# Fitting a minibinder to a DinB superfamily protein

How do you grip a surface that is partly greasy and partly polar? This mostly helical site on a DinB superfamily protein from Planctomycetaceae sets leucines and tryptophan beside histidines, glutamines and charged side chains. A binder has to cover the nonpolar patches while leaving polar groups either a partner or access to water.

Target sequence: MSIDTATVGQLLELNRTMTLKLLNEISQFDDPQSALAYRPGPERAHIAWQIMHIAITEELFATDRLRKTPSNLSDWFPLFQKGSIADQNIPTVETIQSVLEESRANLLNTISQISEAEMEQIPEGLQERGWTNQMALQIVCWHEPHHQGQAHLLLNSWKTEQ

The starting minibinder, 69 residues long: MKFFSLFEMSVFSYAAGIALYPEEDPELVKKEIEEIKKYLRSLPNGKELEKELDKVVKNNGKDYPASKV

All structures and binding outcomes here come from computation, with nothing measured at the bench.

At the start, the binder meets the target with its first two helices, the loop between them and its C-terminal tail. Each candidate changes the current lead, the best design so far.

## E32D

Q: In helix 2, binder E32 hydrogen-bonds to target H152 and N156 and rests against L153. True or false: E32D weakens predicted binding.

A: True, and by a wide margin. No reliable bound arrangement emerges. Aspartate keeps the charge but is one carbon shorter, so it may fail to reach those partners. The starting design remains the lead.

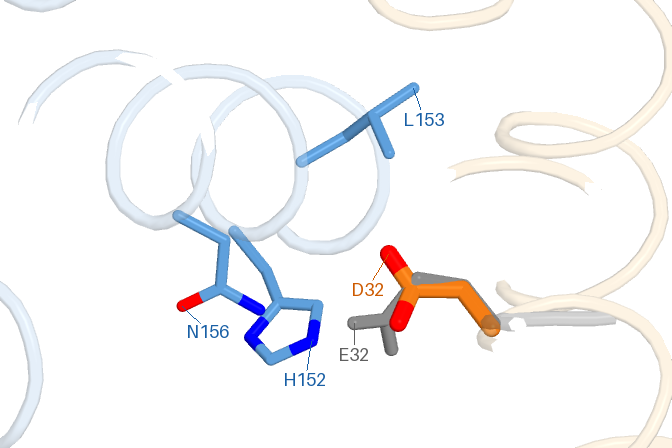
E32D laid onto the earlier pose, with the old side chain in gray, the new one in orange and target H152, L153 and N156 in blue. Throughout, dashed lines are the polar contacts of just the one model drawn; the text counts only contacts that most of the models share.

## S10T + E32H

Q: In helix 1, binder S10 touches target L11 and hydrogen-bonds to N15, while binder E32 bonds to target H152 and N156. Is S10T + E32H likely to strengthen binding?

A: No, it is predicted to weaken it, and the pair is dropped. T10 now meets target P145, and H32 keeps target L153 and N156. The lost hydrogen bonds to N15 and H152 may matter, although binder Y14 picks one up with H152. Neither change can be blamed alone.

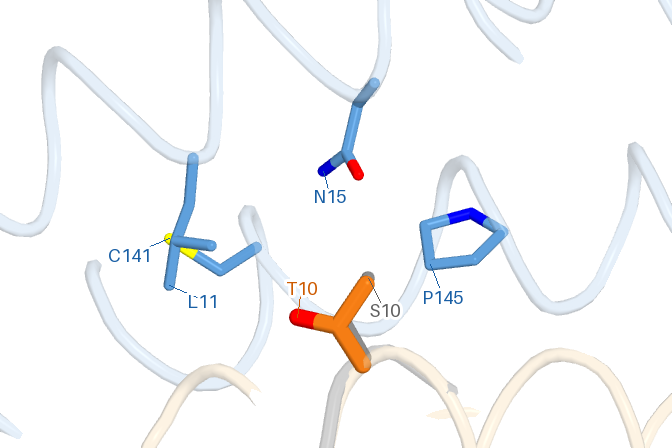
S10T beside target L11, N15, C141 and P145.

## E32M

Q: Methionine gives up the carboxylate that binder E32 offers to target H152 and N156. Does E32M strengthen binding?

A: Yes, modelled binding improves, and this becomes the current lead. M32 lies against target H152 and L153, binder Y14 hydrogen-bonds to H152, and binder L28 and V29 reach target N156 and L153, respectively. A long, flexible, nonpolar side chain probably suits the leucine and histidine ring here while keeping the reach that aspartate lacks.

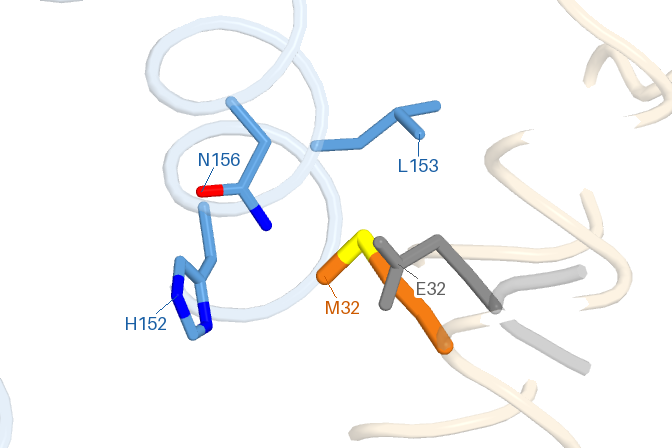
E32M with target H152, L153 and N156.

## L28V

Q: Binder L28, a turn earlier in helix 2, covers target L153, N156 and S157. Could you tell me whether L28V loses or gains affinity relative to the current lead?

A: It loses a great deal of predicted affinity, and the binder cannot be placed with confidence. Valine is shorter and less comfortable in a helix, and either property could loosen this patch. L28 stays.

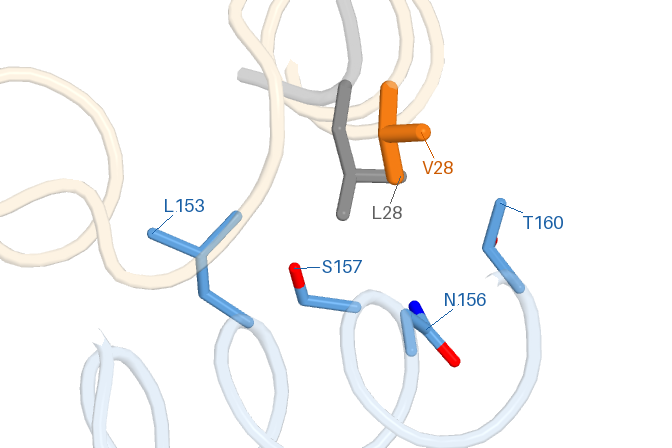
L28V laid onto the earlier pose, near target L153, N156, S157 and T160.

## M9R + P65I

Q: Binder M9 in helix 1 and P65 in the tail both lean on target W142. Is binding worse or better with M9R + P65I?

A: Far worse in the prediction, so neither is kept. Disturbing two neighbours of the same tryptophan may be too much, but there is no dependable complex to show the cause.

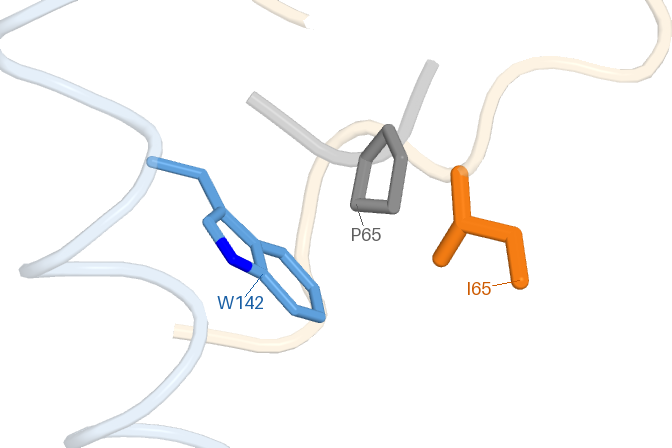
P65I laid onto the earlier pose beside target W142.

## Y21D + S42T

Q: Binder Y21, in the loop after helix 1, touches target R44. Binder S42 in helix 2 has no consistent partner on the target. True or false: Y21D + S42T makes a weaker binder.

A: True, it is predicted to be much weaker, with no trustworthy placement, and is set aside. Aspartate might seem a natural match for arginine, but it gives up a broad aromatic surface. That loss is a plausible cause, though S42T may contribute.

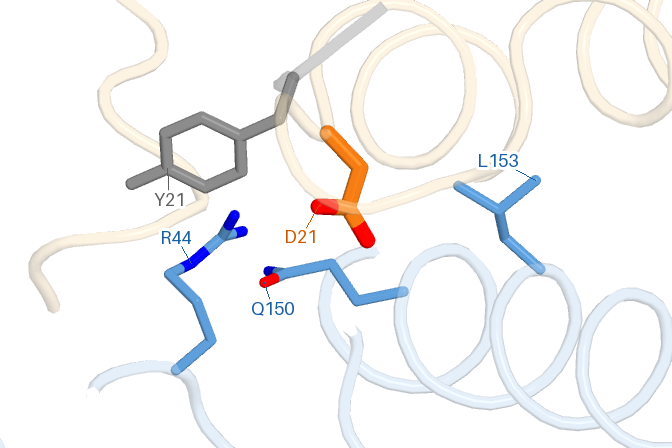
Y21D laid onto the earlier pose, with target R44, Q150 and L153.

## M9Y + D25K

Q: Binder M9 touches target W142, and binder D25, in the connecting loop, hydrogen-bonds to target S157. Is M9Y + D25K likely to strengthen binding?

A: Yes, the prediction improves, and both changes join E32M in the current lead. Y9 stays against W142. K25 keeps the S157 bond, lies along target L153 and forms a salt bridge with target E161. Binder L20 gains contacts with target R44 and Q150, while binder K68 loses its backbone bond to target K82.

Lysine seems well suited, with a nonpolar stem for the leucine and a positive tip for the glutamate. Still, the gain belongs to the pair.

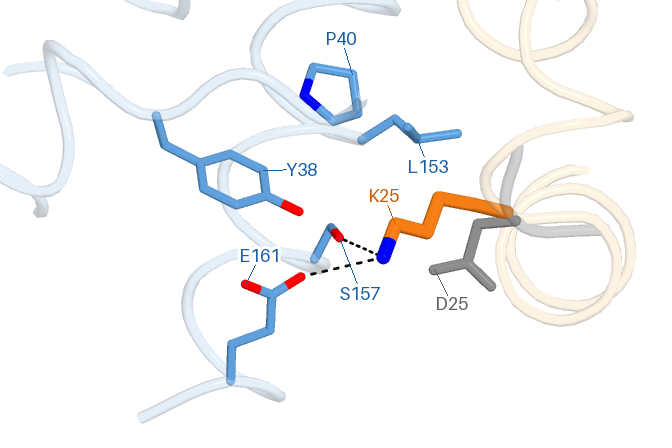
D25K among target Y38, P40, L153, S157 and E161.

## S10A + P65I

Q: Binder S10 now sits against target L11 and P145, and binder P65 against target W142. Does S10A + P65I strengthen binding?

A: No, computed binding stays about the same, and the lead stands. A10 keeps L11 and I65 keeps W142, suggesting that nonpolar contact is enough at both spots. Isoleucine at 65 is therefore tolerated here, despite its poor showing alongside M9R.

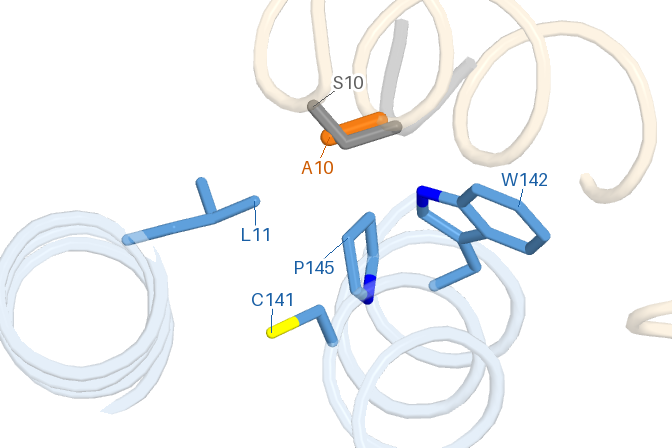
S10A with target L11, C141, W142 and P145.

## Y21A + A66G

Q: Binder Y21 now nestles among target P40, R44, Q150, L153 and L154, hydrogen-bonding to Q150. In the tail, binder A66 touches target W142 and H146. Does Y21A + A66G lose or gain affinity?

A: It loses predicted affinity and is discarded. A21 only grazes L153, and G66 has no lasting contact. Binder S10 and S13 gain hydrogen bonds to the target's backbone, but binder L6 loses part of its hold. Trimming both side chains probably leaves too much surface uncovered.

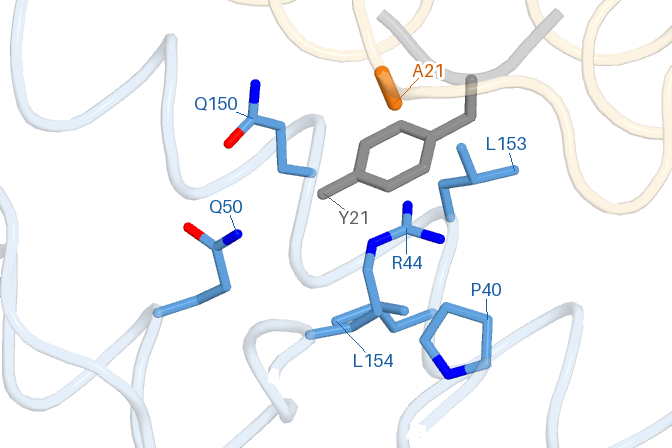
Y21A among target P40, R44, Q50, Q150, L153 and L154.

## K51E + K68Q

Q: Binder K51 in helix 3 makes no regular contact with the target, while tail residue K68 just brushes target K82, R129 and W131. Is binding worse or better with K51E + K68Q?

A: Neither, as the prediction hardly moves. Q68 makes a backbone hydrogen bond to K82, and binder V69 reaches W131. Both changed positions seem too peripheral to matter much, and the lead keeps its lysines.

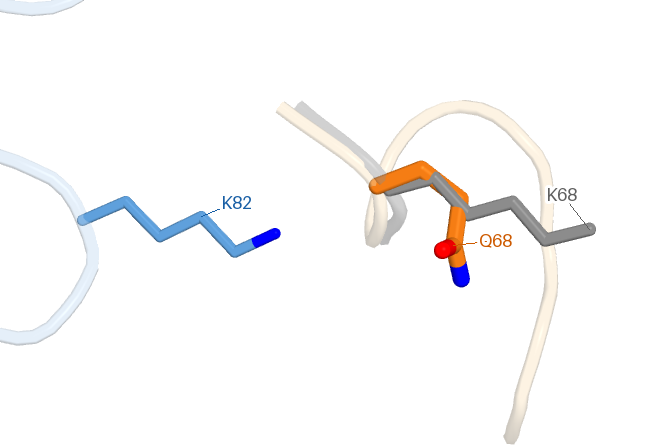
K68Q beside target K82.

## Y21F + L28F

Q: Binder Y21 hydrogen-bonds to target Q150, and binder L28 covers target L153, N156 and S157. True or false: Y21F + L28F weakens binding.

A: True, predicted binding falls sharply, leaving no credible bound structure, and the pair is rejected. Phenylalanine removes a hydroxyl at 21 and adds bulk at 28. A lost bond, crowding or both could be responsible.

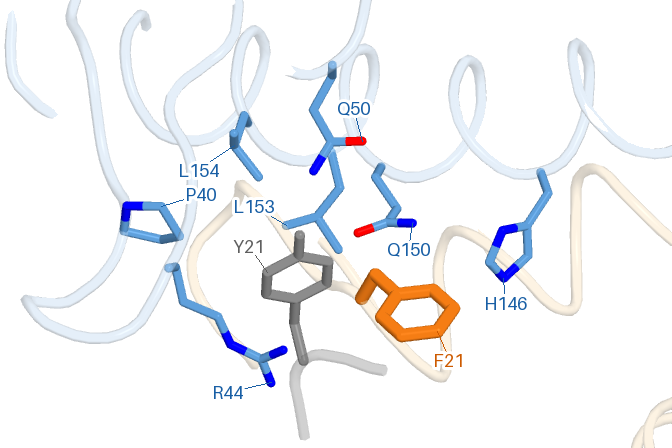
Y21F laid onto the earlier pose, near target P40, R44, Q150, L153 and L154.

## S10A + I36V

Q: Binder S10 contacts target L11 and P145, whereas binder I36 in helix 2 has no stable target contact. Is S10A + I36V likely to strengthen binding?

A: No, it is predicted to be neutral, and the lead is unchanged. A10 retains both neighbours and V36 gains none. Once again, the serine hydroxyl looks dispensable in this lead.

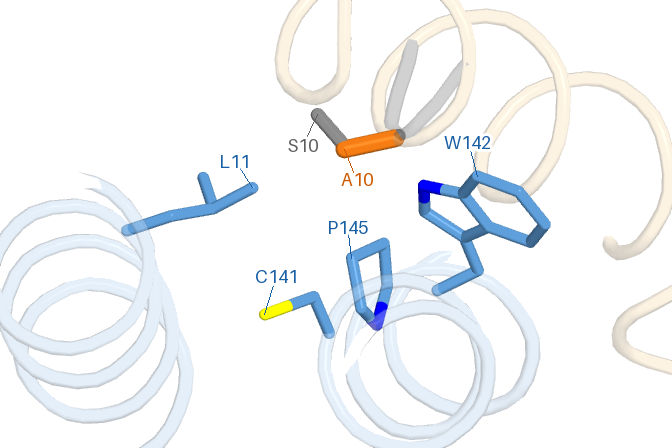
S10A against target L11, C141, W142 and P145.

## K25L

Q: Binder K25 touches target L153, hydrogen-bonds to S157 and pairs with E161. Does K25L strengthen binding?

A: No, modelled binding gets much weaker, so K25 stays. L25 finds no steady partner, the binder shifts, and its distant L6 loses contacts with target Q138 and C141 and a backbone bond to W142. This single change suggests that nonpolar bulk cannot replace lysine's reach and charged, hydrogen-bonding tip.

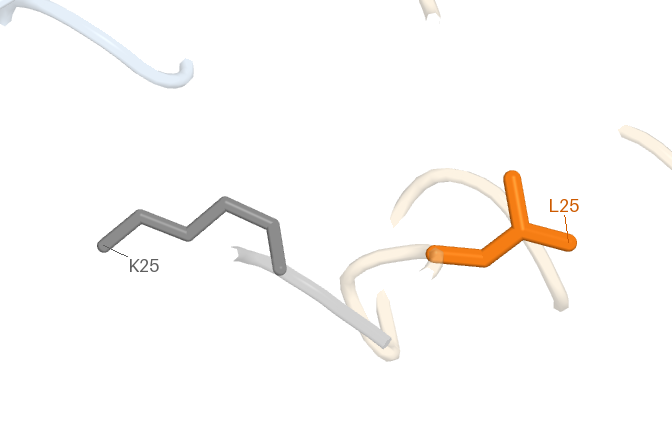
K25L, with the old binder laid onto the new pose.

## Y9R + S10A

Q: Binder Y9 rests on target W142, and its neighbour S10 on target L11 and P145. Would you expect Y9R + S10A to lose or gain affinity?

A: Neither gain nor loss is predicted, and the lead holds. R9 still meets W142, A10 keeps L11, and binder K68 regains its backbone bond to target K82. Arginine's long chain and flat charged end can both lie against tryptophan, which may let it stand in for tyrosine.

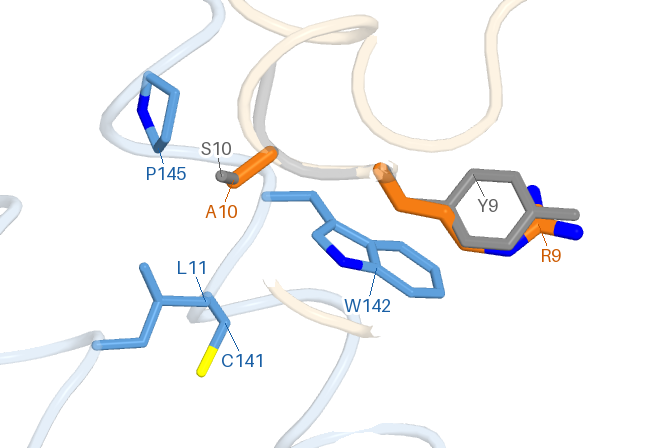
Y9R + S10A with target L11, C141, W142 and P145.

## Y9R + K68Q

Q: Binder Y9 contacts target W142, while binder K68 skims target K82, R129 and W131. Is binding worse or better with Y9R + K68Q?

A: Neither, since computed binding is about level, and the pair is not adopted. R9 holds W142, Q68 makes a backbone bond to K82, and binder V69 touches W131. Position 9 apparently needs no aromatic ring in this lead. The contacts do not explain why arginine fares so differently in M9R + P65I.

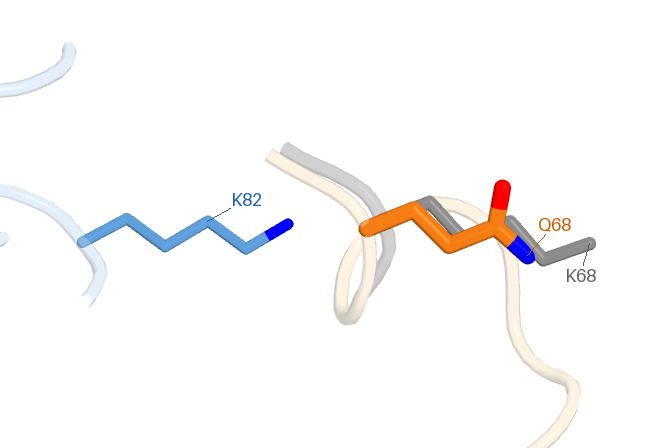
K68Q next to target K82.

## I18H + A66I

Q: In helix 1, binder I18 lies over target G149 and L153. Binder A66 tucks against target W142 and H146. True or false: I18H + A66I weakens binding.

A: True, the predicted loss is large, and the binder's position becomes uncertain. Histidine brings a polar ring to a nonpolar contact, and isoleucine may overfill alanine's space. Their effects cannot be separated, and neither is kept.

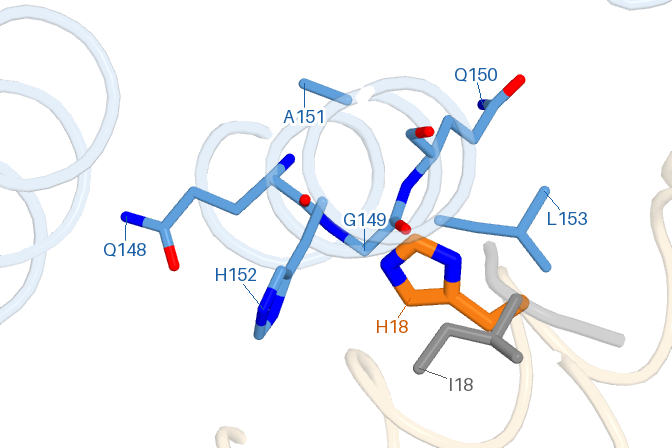
I18H laid onto the earlier pose, along target Q148 through L153.

## Y14F + Y21F

Q: In helix 1, binder Y14 lies across target P145, Q148 and G149 and hydrogen-bonds to H152. Binder Y21 bonds to target Q150. Is Y14F + Y21F likely to strengthen binding?

A: No, it is expected to weaken it greatly, and the lead stays. Both rings keep most of their neighbours, but both hydrogen bonds vanish, and binder L6 and S10 lose contacts. New contacts from binder G17 and P22 do not make up the difference. At least one of the two hydroxyls probably matters.

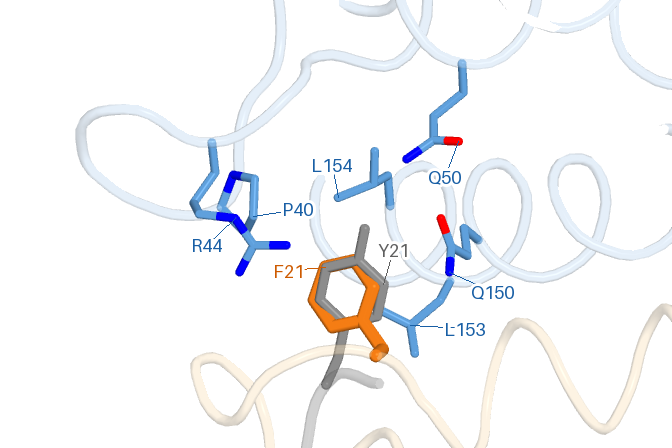
Y21F among target P40, R44, Q50, Q150, L153 and L154.

## The best design: M9Y + D25K + E32M

The best design overall has a confidently modelled interface and is predicted to bind far better than the start.

Its sequence: MKFFSLFEYSVFSYAAGIALYPEEKPELVKKMIEEIKKYLRSLPNGKELEKELDKVVKNNGKDYPASKV

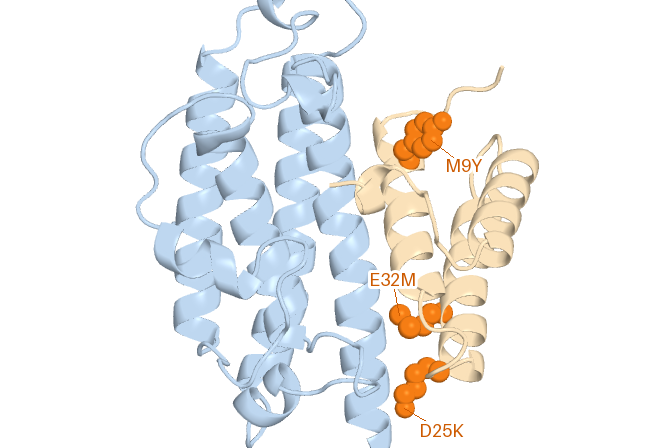
The whole final complex, with the target in pale blue, the binder in pale orange and M9Y, D25K and E32M as orange spheres.

## What this target wants from a binder

The predictions favor surrounding target L153 with binder I18, Y21, K25, L28 and M32. They prefer a long nonpolar side chain at 32, leucine at 28, and a lysine at 25 that reaches target S157 and E161. They also favor keeping tyrosines at 14 and 21, which combine ring contact with hydrogen bonds to target H152 and Q150, although that evidence comes from paired changes.

Around target W142, binder L6, Y9, S13, P65 and A66 form a second patch. Here the best design's predicted binding tolerates arginine at 9 or isoleucine at 65, as well as alanine at nearby 10 and glutamine at 68.

The predictions argue against aspartate at 32, valine at 28 and leucine at 25, all of which shorten a side chain at the interface. Paired changes also suggest caution about removing the ring at 21, putting a polar ring at 18, or adding bulk at 28 or 66. Overall, they favor snug nonpolar contact, backed by polar groups that can reach their partners.